# An antibody interface with a DUF1488 protein

An exposed strand surface poses a mixed chemical problem: a binder must cover nonpolar side chains without leaving nearby charges and backbone groups short of partners. Here the surface belongs to a DUF1488 domain-containing protein from Burkholderiaceae, and the binder is an antibody Fv. All structures and binding outcomes are computed predictions, not measurements.

Target sequence: MAFKQTKGNVTVEACVFPAPGHMFKGALRVTTTRQDRQIQQVTGRGCGRPMRDCAAALALAEAEARRMLGV

Starting antibody: VH: QVQLKESGPGLVAPSQSLSITCTVSGFSLTSYDVNWIRQPPGKGLEWLGMISSGGITDYNSALKSRLSITKDNSKSQVFLKMNSLQTDDTARYYCARRADSDTLFNGFGYWGQGTLVTVSA VL: DIQMTQTTSSLSASLGDRVTISCRASHDIGGALNWYQQKPDGTLKLLIYYADILHSGVPSRFSGSGSGTDYSLTISNLEQEDVATYFCQQFKSYPFTFGGGTKLEIK

This is the structural model for those sequences.
Amino acid sequence: MAFKQTKGNVTVEACVFPAPGHMFKGALRVTTTRQDRQIQQVTGRGCGRPMRDCAAALALAEAEARRMLGV
Amino acid sequence: QVQLKESGPGLVAPSQSLSITCTVSGFSLTSYDVNWIRQPPGKGLEWLGMISSGGITDYNSALKSRLSITKDNSKSQVFLKMNSLQTDDTARYYCARRADSDTLFNGFGYWGQGTLVTVSA
Amino acid sequence: DIQMTQTTSSLSASLGDRVTISCRASHDIGGALNWYQQKPDGTLKLLIYYADILHSGVPSRFSGSGSGTDYSLTISNLEQEDVATYFCQQFKSYPFTFGGGTKLEIK
Repeated sequence: MAFKQTKGNVTVEACVFPAPGHMFKGALRVTTTRQDRQIQQVTGRGCGRPMRDCAAALALAEAEARRMLGV
Repeated sequence: QVQLKESGPGLVAPSQSLSITCTVSGFSLTSYDVNWIRQPPGKGLEWLGMISSGGITDYNSALKSRLSITKDNSKSQVFLKMNSLQTDDTARYYCARRADSDTLFNGFGYWGQGTLVTVSA
Repeated sequence: DIQMTQTTSSLSASLGDRVTISCRASHDIGGALNWYQQKPDGTLKLLIYYADILHSGVPSRFSGSGSGTDYSLTISNLEQEDVATYFCQQFKSYPFTFGGGTKLEIK
């Protein structure tokens, strides 16, 4: 399973999916809960450039997820 | 305003080739990928392939031997060509672009109206 | 290839109802799933991307949920304009694939 951790009201999940030319690109799914723990926002953003190695693209996304959470 | 519009031949005989043009406006083909999707009458949707902003193509492997996607950035046109048509290639053909500037969650947020292509003797 | 299954091909509901449409993937897709609405005239619109993120301009009565292989679209307070066919689509791997669709009718 890919990295998924929560710190405070923010959960970050690292993921990877296909890009043109048989490449892979990492991404983050970021979930923010507001007051009362209701989910108020879910967003996605890309991490780095497309890579041929799927594991490398995922590792980049995992590093960015840890940086975003300060872990 | 982002718009895509497909233009195709309507009726085509078996064994002939299909050519469909997707004309886009409101964005540059140098900035966004364009995808092709088709829907046979009364059936579901099938992704055919795409051409990236940089001109790289990816095709559904089931159709790759018959399919070619090209574009002309200066004319804002993307071209779908398919050889050796059979009656089961009858479908509505769509071109589509992703919804937002974040390229990684590739929901197709902008669709053309689609053009019906009927393959019949 | 990842197969997407919508076991309910059609369903009928009343105005104001809450309906749920299911979608199942043959493999774990990690939330890499979109939902589309196709009106009777063939017009397609993105509703939900990445399992549960509402696309801009889509009414908040639409919501998505799920993980792994099982996903659903929920429509609350059903309105006449919601008469359409709903498709799920995975983007975990090429080729991108769609469910067979669920046609929603209002009695």

Numbering is sequential along each chain, and antibody residues are marked heavy or light. Initially, heavy CDR-H2 meets the target loop at P20 and G21, while heavy CDR-H3 and the light chain cover the target strands around F17, P18, R29 and V42. Each mutant is compared with the baseline, the best design so far.

## Heavy CDR-H2 and CDR-H3

In the mutant with heavy I56V and T103D, the predicted hold on the target is stronger. The shorter heavy V56 still rests against target P20. In CDR-H3, heavy D103 grazes target G44, where threonine has no stable contact, and heavy D58 also settles against target P20. Neither substitution can be credited alone, and both enter the baseline.

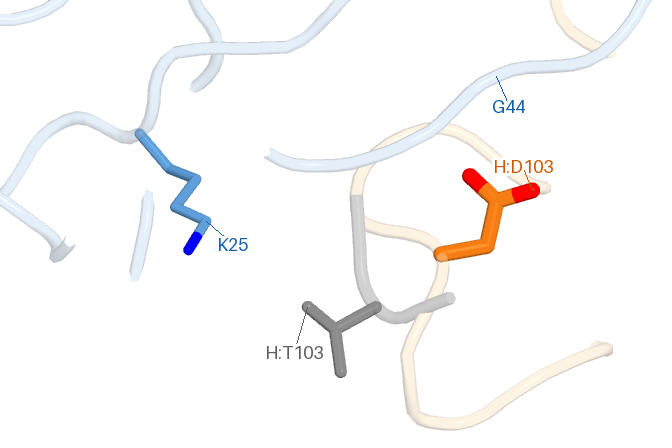
Heavy T103D near target K25 and G44, with the old side chain gray, the new one orange and target residues blue. In every panel, a dashed line is a polar contact in that particular model; the text counts only contacts that most of the models share.

Predicted affinity after heavy L104A and F105G is greatly reduced, and no reliable binding pose emerges. The baseline contacts do not explain this: heavy L104 has no consistent partner, and heavy F105 only brushes target F17. Removing bulk and adding a flexible glycine may disorder CDR-H3.

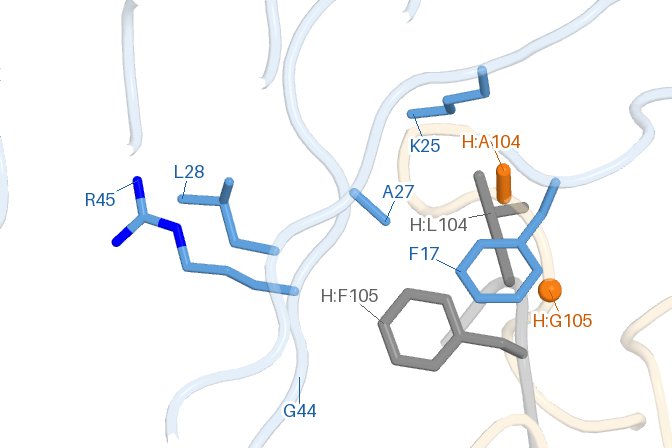
Heavy L104A and F105G, with target F17, A27 and G44.

If heavy V56I and D58Y are introduced, binding is expected to suffer severely. In the baseline, both positions lie against target P20, and heavy D58 hydrogen-bonds to the target G21 backbone. The mutant cannot be placed with confidence, perhaps because tyrosine is too large to reproduce that bond.

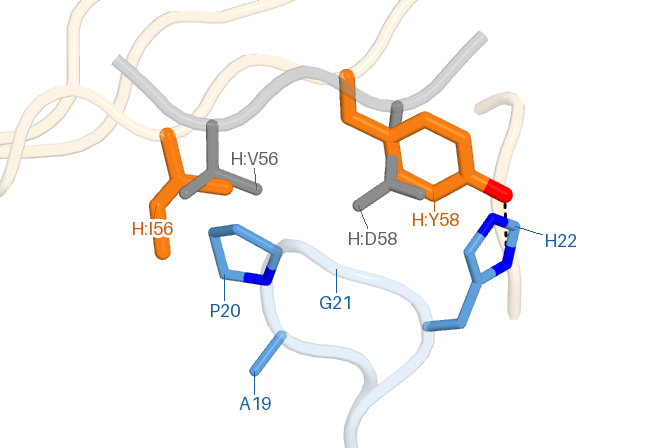
Heavy D58Y and V56I beside target A19 through H22.

## Light CDR-L3

With light Y94S and F96S, the modelled hold is far weaker. Both aromatic rings sit against target P18 in the baseline, whereas the serine mutant has no dependable pose. Aromatic faces suit proline rings, and small polar side chains probably cannot replace that cover.

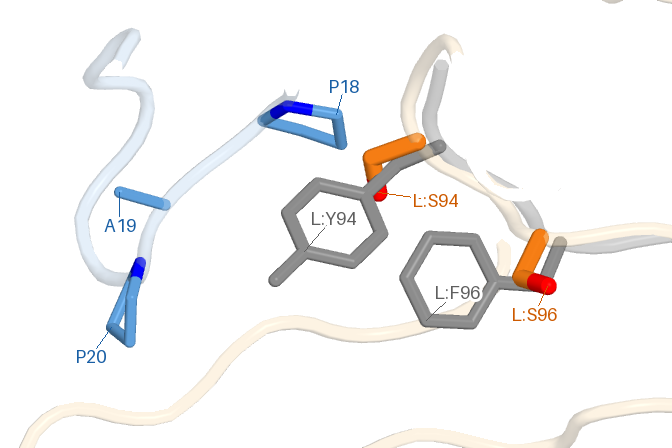
Light Y94S and F96S, overlaid on the baseline pose near target P18, A19 and P20.

## The target strands and adjoining loop

Computed affinity after heavy V56I and D103V is reduced. Heavy I56 keeps the contact with target P20, and heavy V103 lies more fully against target G44 than aspartate does. The contacts therefore do not account for the loss, although removing a charge near target K25 and R45 might contribute.

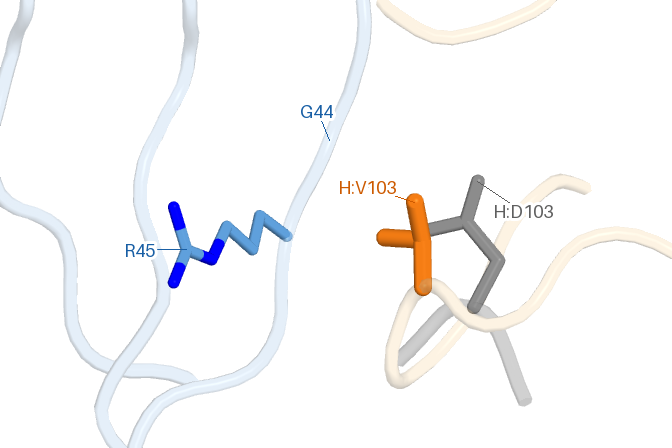
Heavy D103V with target G44 and R45.

Introducing heavy D58V and light K92I sharply impairs predicted binding and leaves the pose uncertain. Light K92, in CDR-L3, only skims target V16, F17 and P18 in the baseline. Valine cannot make the side-chain hydrogen bond from heavy D58 to target G21, a plausible but unisolated cause.

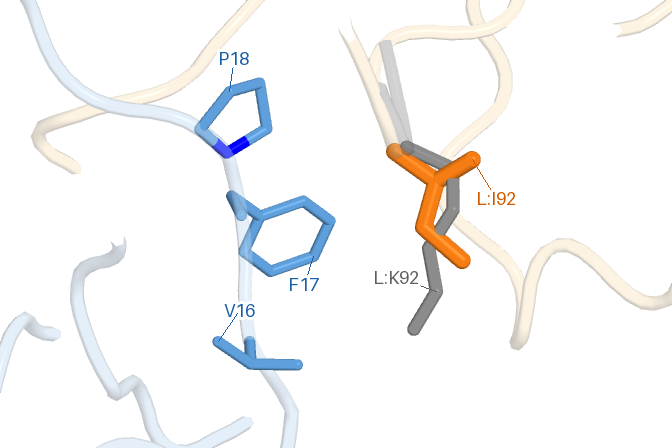
Light K92I, overlaid on the baseline pose near target V16, F17 and P18.

In the light Y50R and D52Y mutant, the predicted grip is much weaker, with no convincing pose. In the baseline CDR-L2, light Y50 contacts target C15, F17 and R29 and makes a backbone hydrogen bond to the last, while light D52 forms a salt bridge with the same arginine. Removing the acid and adding a positive charge may make this patch repulsive.

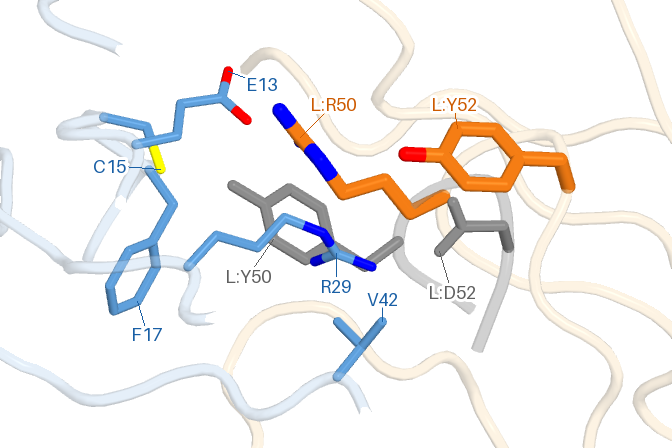
Light Y50R and D52Y, with target C15, F17, R29 and V42.

Modelled affinity after heavy D58H and light A32M falls steeply, and the complex is poorly defined. Histidine may not reproduce the aspartate's bond to target G21. In CDR-L1, methionine may crowd target F17, which the small light A32 already touches. The two effects cannot be separated.

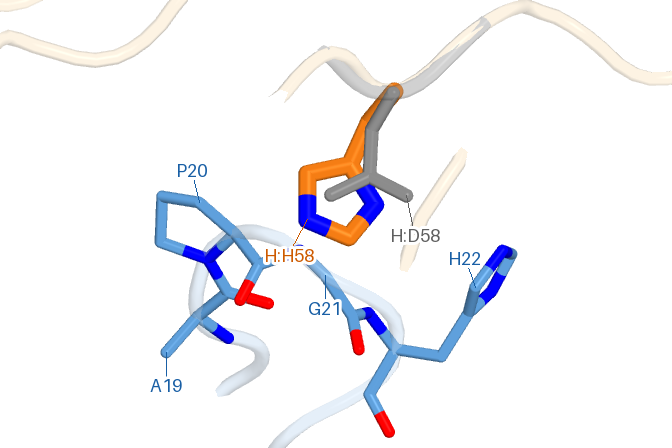
Heavy D58H, overlaid on the baseline pose beside target A19 through H22.

If heavy D58N and D103S are introduced, the prediction is a large impairment. The contacts with target P20, G21 and G44 give way to an unresolved pose. Asparagine nearly matches aspartate in shape, and both replacements remain polar, which suggests that a carboxylate matters at one or both positions.

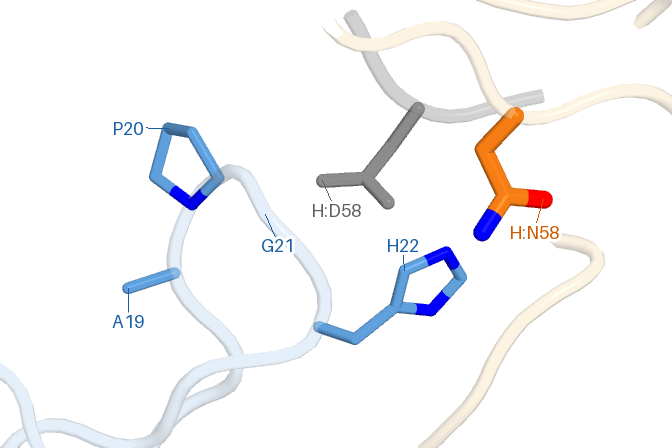
Heavy D58N beside target A19 through H22.

## Heavy CDR-H3 and the light chain around target F17

With heavy N106K and light F91Y, the computed hold is stronger. Heavy position 106 has no lasting target contact before or after, and light Y91 keeps a ring against target F17. Elsewhere, heavy D102 gains a backbone-to-backbone hydrogen bond with target G46, and heavy D103 and L104 close onto target G44 and A27, respectively. Light Y50 loses its hydrogen bond to target R29. The benefit seems indirect, perhaps a reseating of CDR-H3, and both substitutions are carried forward.

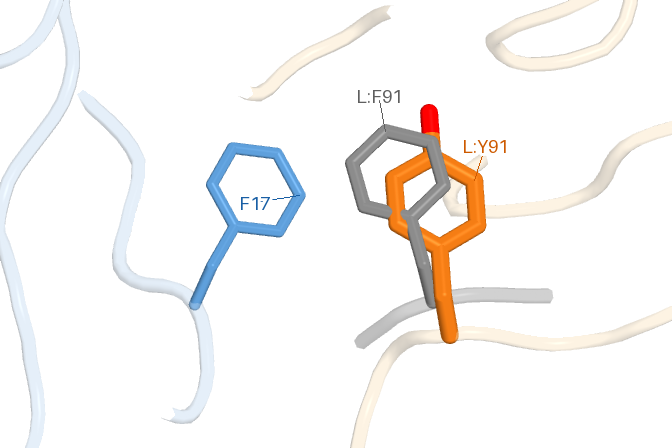
Light F91Y with target F17.

Predicted affinity after heavy V56I and light A32H is essentially unchanged. Whereas alanine now only grazes target F17, light H32 lies against target C15 and F17 and hydrogen-bonds to the target V16 backbone. Heavy I56 stays on target P20, but heavy L104 leaves target A27. Gains and losses may cancel, and the baseline stands.

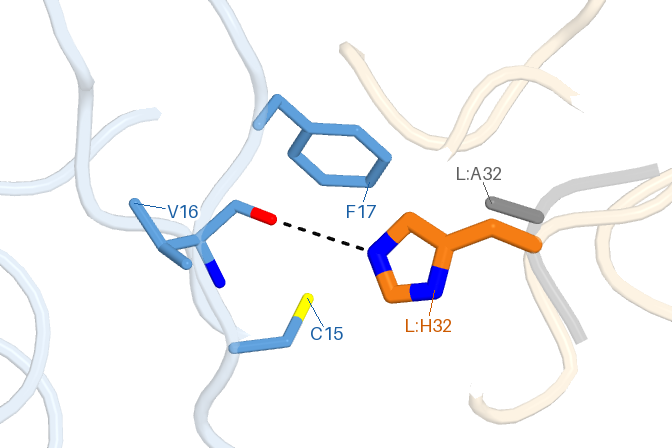
Light A32H with target C15, V16 and F17.

Introducing heavy D103S and F105K is expected to impair binding greatly, and no trustworthy pose results. In this baseline, heavy D103 meets target G44, and heavy F105 nestles among target C15, F17, A27, L28, R29 and G44. Lysine would give up that aromatic contact and bring a like charge toward target R29, though the lost aspartate may also matter.

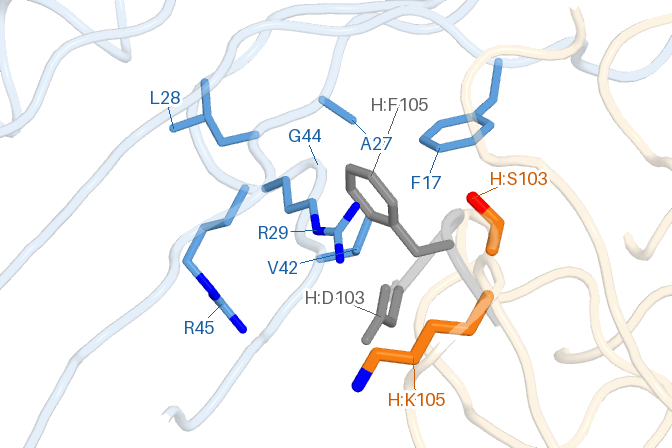
Heavy F105K and D103S, with target F17, A27, R29 and G44.

In the heavy D102T and light Y91F mutant, the modelled hold is far weaker. Light F91 still meets target F17, but heavy T102 lacks the backbone bond to target G46. Heavy D103 also leaves target G44, and heavy L104 leaves target F17 and A27. Either substitution could be unseating CDR-H3.

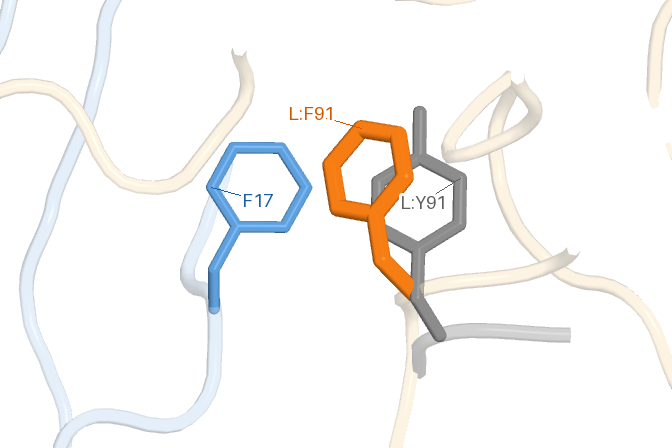
Light Y91F with target F17.

Expected affinity after heavy D103T and light Y91F is much reduced. The light ring again stays on target F17, while heavy position 103 shifts from target G44 to G46. Heavy D102 loses its backbone bond, and heavy L104 trades target K25 and A27 for G44. CDR-H3 contacts change in both light Y91F mutants, so the hydroxyl may help position that loop, although neither mutant isolates it.

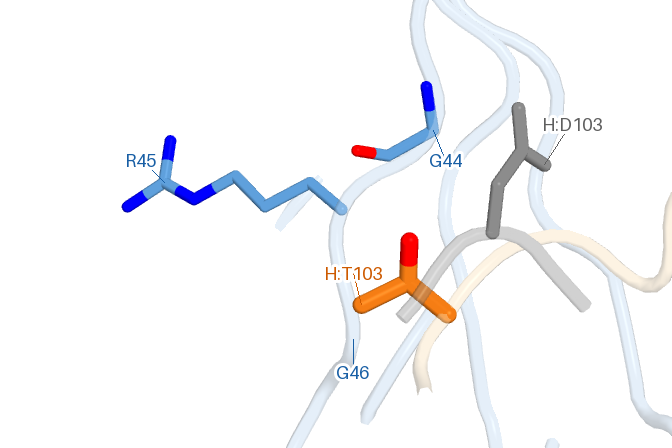
Heavy D103T with target G44, R45 and G46.

If heavy D103T and light K92H are introduced, predicted binding is severely impaired, and the antibody docks differently. Heavy position 103 moves from target G44 to glancing contact with target C15 and R29. Light position 92 moves from the edge of target V16 and P18 to that of T43 and G44. Light Y91 is retained here, so the result is consistent with a role for heavy D103 itself.

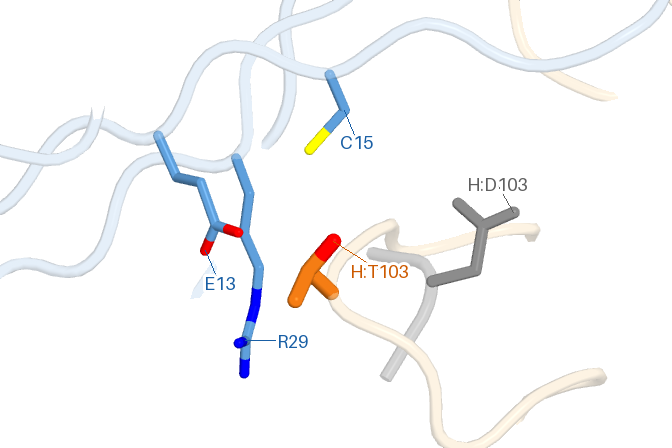
Heavy D103T near target E13, C15 and R29, with the baseline antibody overlaid on the mutant pose.

## Around target R29

With heavy F105E and light D52L, the predicted hold is far stronger. Heavy E105 gives up the ring's broad contact but still lies against target F17 and R29, and it forms a salt bridge with the arginine. Light D52 only brushes target R29 by this stage, and its leucine replacement grazes target I39.

Heavy D58 gains a hydrogen bond to the target H22 backbone. Heavy D103 now rests on target T43 and hydrogen-bonds to the backbone of target G44 instead of leaning on it. Heavy D102 loses its bond to target G46, and heavy L104 leaves target K25. Charge pairing is a likely contributor, consistent with the earlier lysine result, but is not isolated. Both substitutions join the baseline.

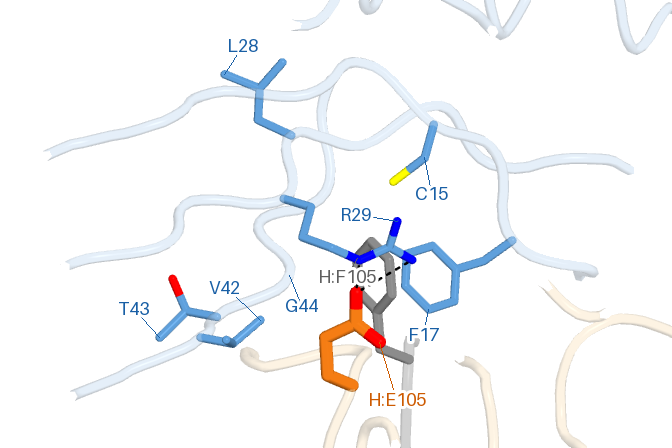
Heavy F105E with target F17, R29, T43 and G44.

## The target segment from P18 to H22

Computed affinity after heavy D58G and D102P drops sharply, leaving no credible pose. Glycine removes the side chain that bonds to the target G21 and H22 backbone. Heavy D102 only skims target G44 and R45, but proline there could distort CDR-H3.

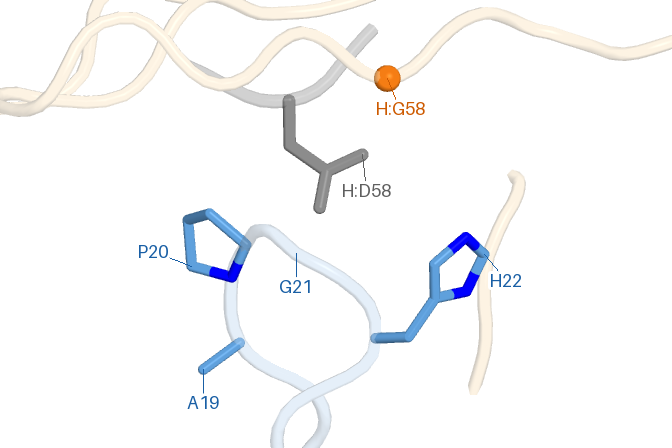
Heavy D58G beside target A19 through H22.

If heavy S52A and light Y94R are introduced, modelled binding is greatly impaired, and the placement becomes uncertain. Heavy S52, in CDR-H2, makes only marginal contact with target P20, whereas light Y94 covers target P18 and A19. Exchanging that ring for a flexible, charged side chain seems the likelier cause.

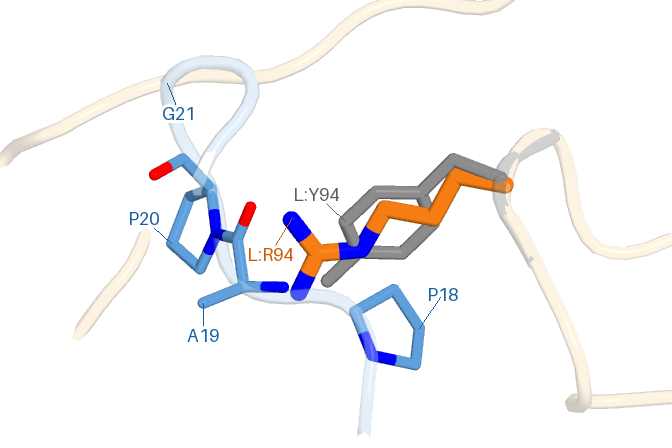
Light Y94R, overlaid on the baseline pose beside target P18 through G21.

## The whole interface

The best design carries heavy I56V, T103D, F105E and N106K with light D52L and F91Y. It is predicted to bind far better than the starting antibody, with a confidently modelled interface.

Final antibody: VH: QVQLKESGPGLVAPSQSLSITCTVSGFSLTSYDVNWIRQPPGKGLEWLGMISSGGVTDYNSALKSRLSITKDNSKSQVFLKMNSLQTDDTARYYCARRADSDDLEKGFGYWGQGTLVTVSA VL: DIQMTQTTSSLSASLGDRVTISCRASHDIGGALNWYQQKPDGTLKLLIYYALILHSGVPSRFSGSGSGTDYSLTISNLEQEDVATYFCQQYKSYPFTFGGGTKLEIK

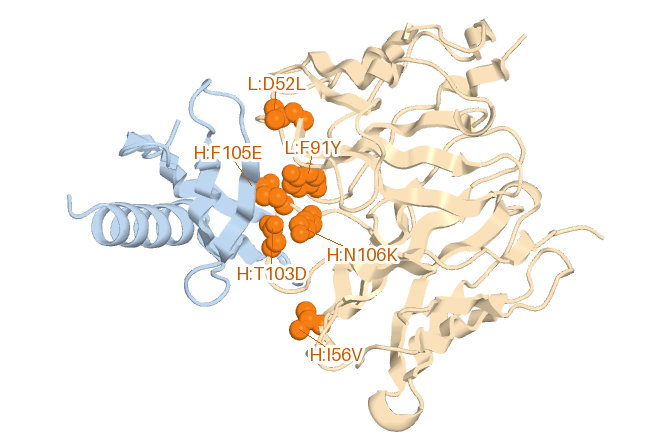
The final complex, with the target pale blue, the antibody pale orange and side chains that differ from the start as orange spheres.

The predictions favor nonpolar and aromatic cover for the target's rings: heavy M50 and V56 on target P20, light Y94 and F96 on target P18, and light Y91 and heavy L104 on target F17. Light Y50 and I53 extend this cover to target V42. They also favor well-placed acids: heavy D58 for the target G21 and H22 backbone, heavy D103 for the target G44 backbone, and heavy E105 for target R29. The heavy L104 backbone pairs with target G44 as well.

The predictions disfavor replacing heavy D58 or D103, stripping the light CDR-L3 aromatics, cutting heavy positions 104 and 105 down to tiny residues, and placing positive charge near target R29. Extra contacts alone, as with light H32, need not help. Because the substitutions come in pairs, each single-position preference remains an inference.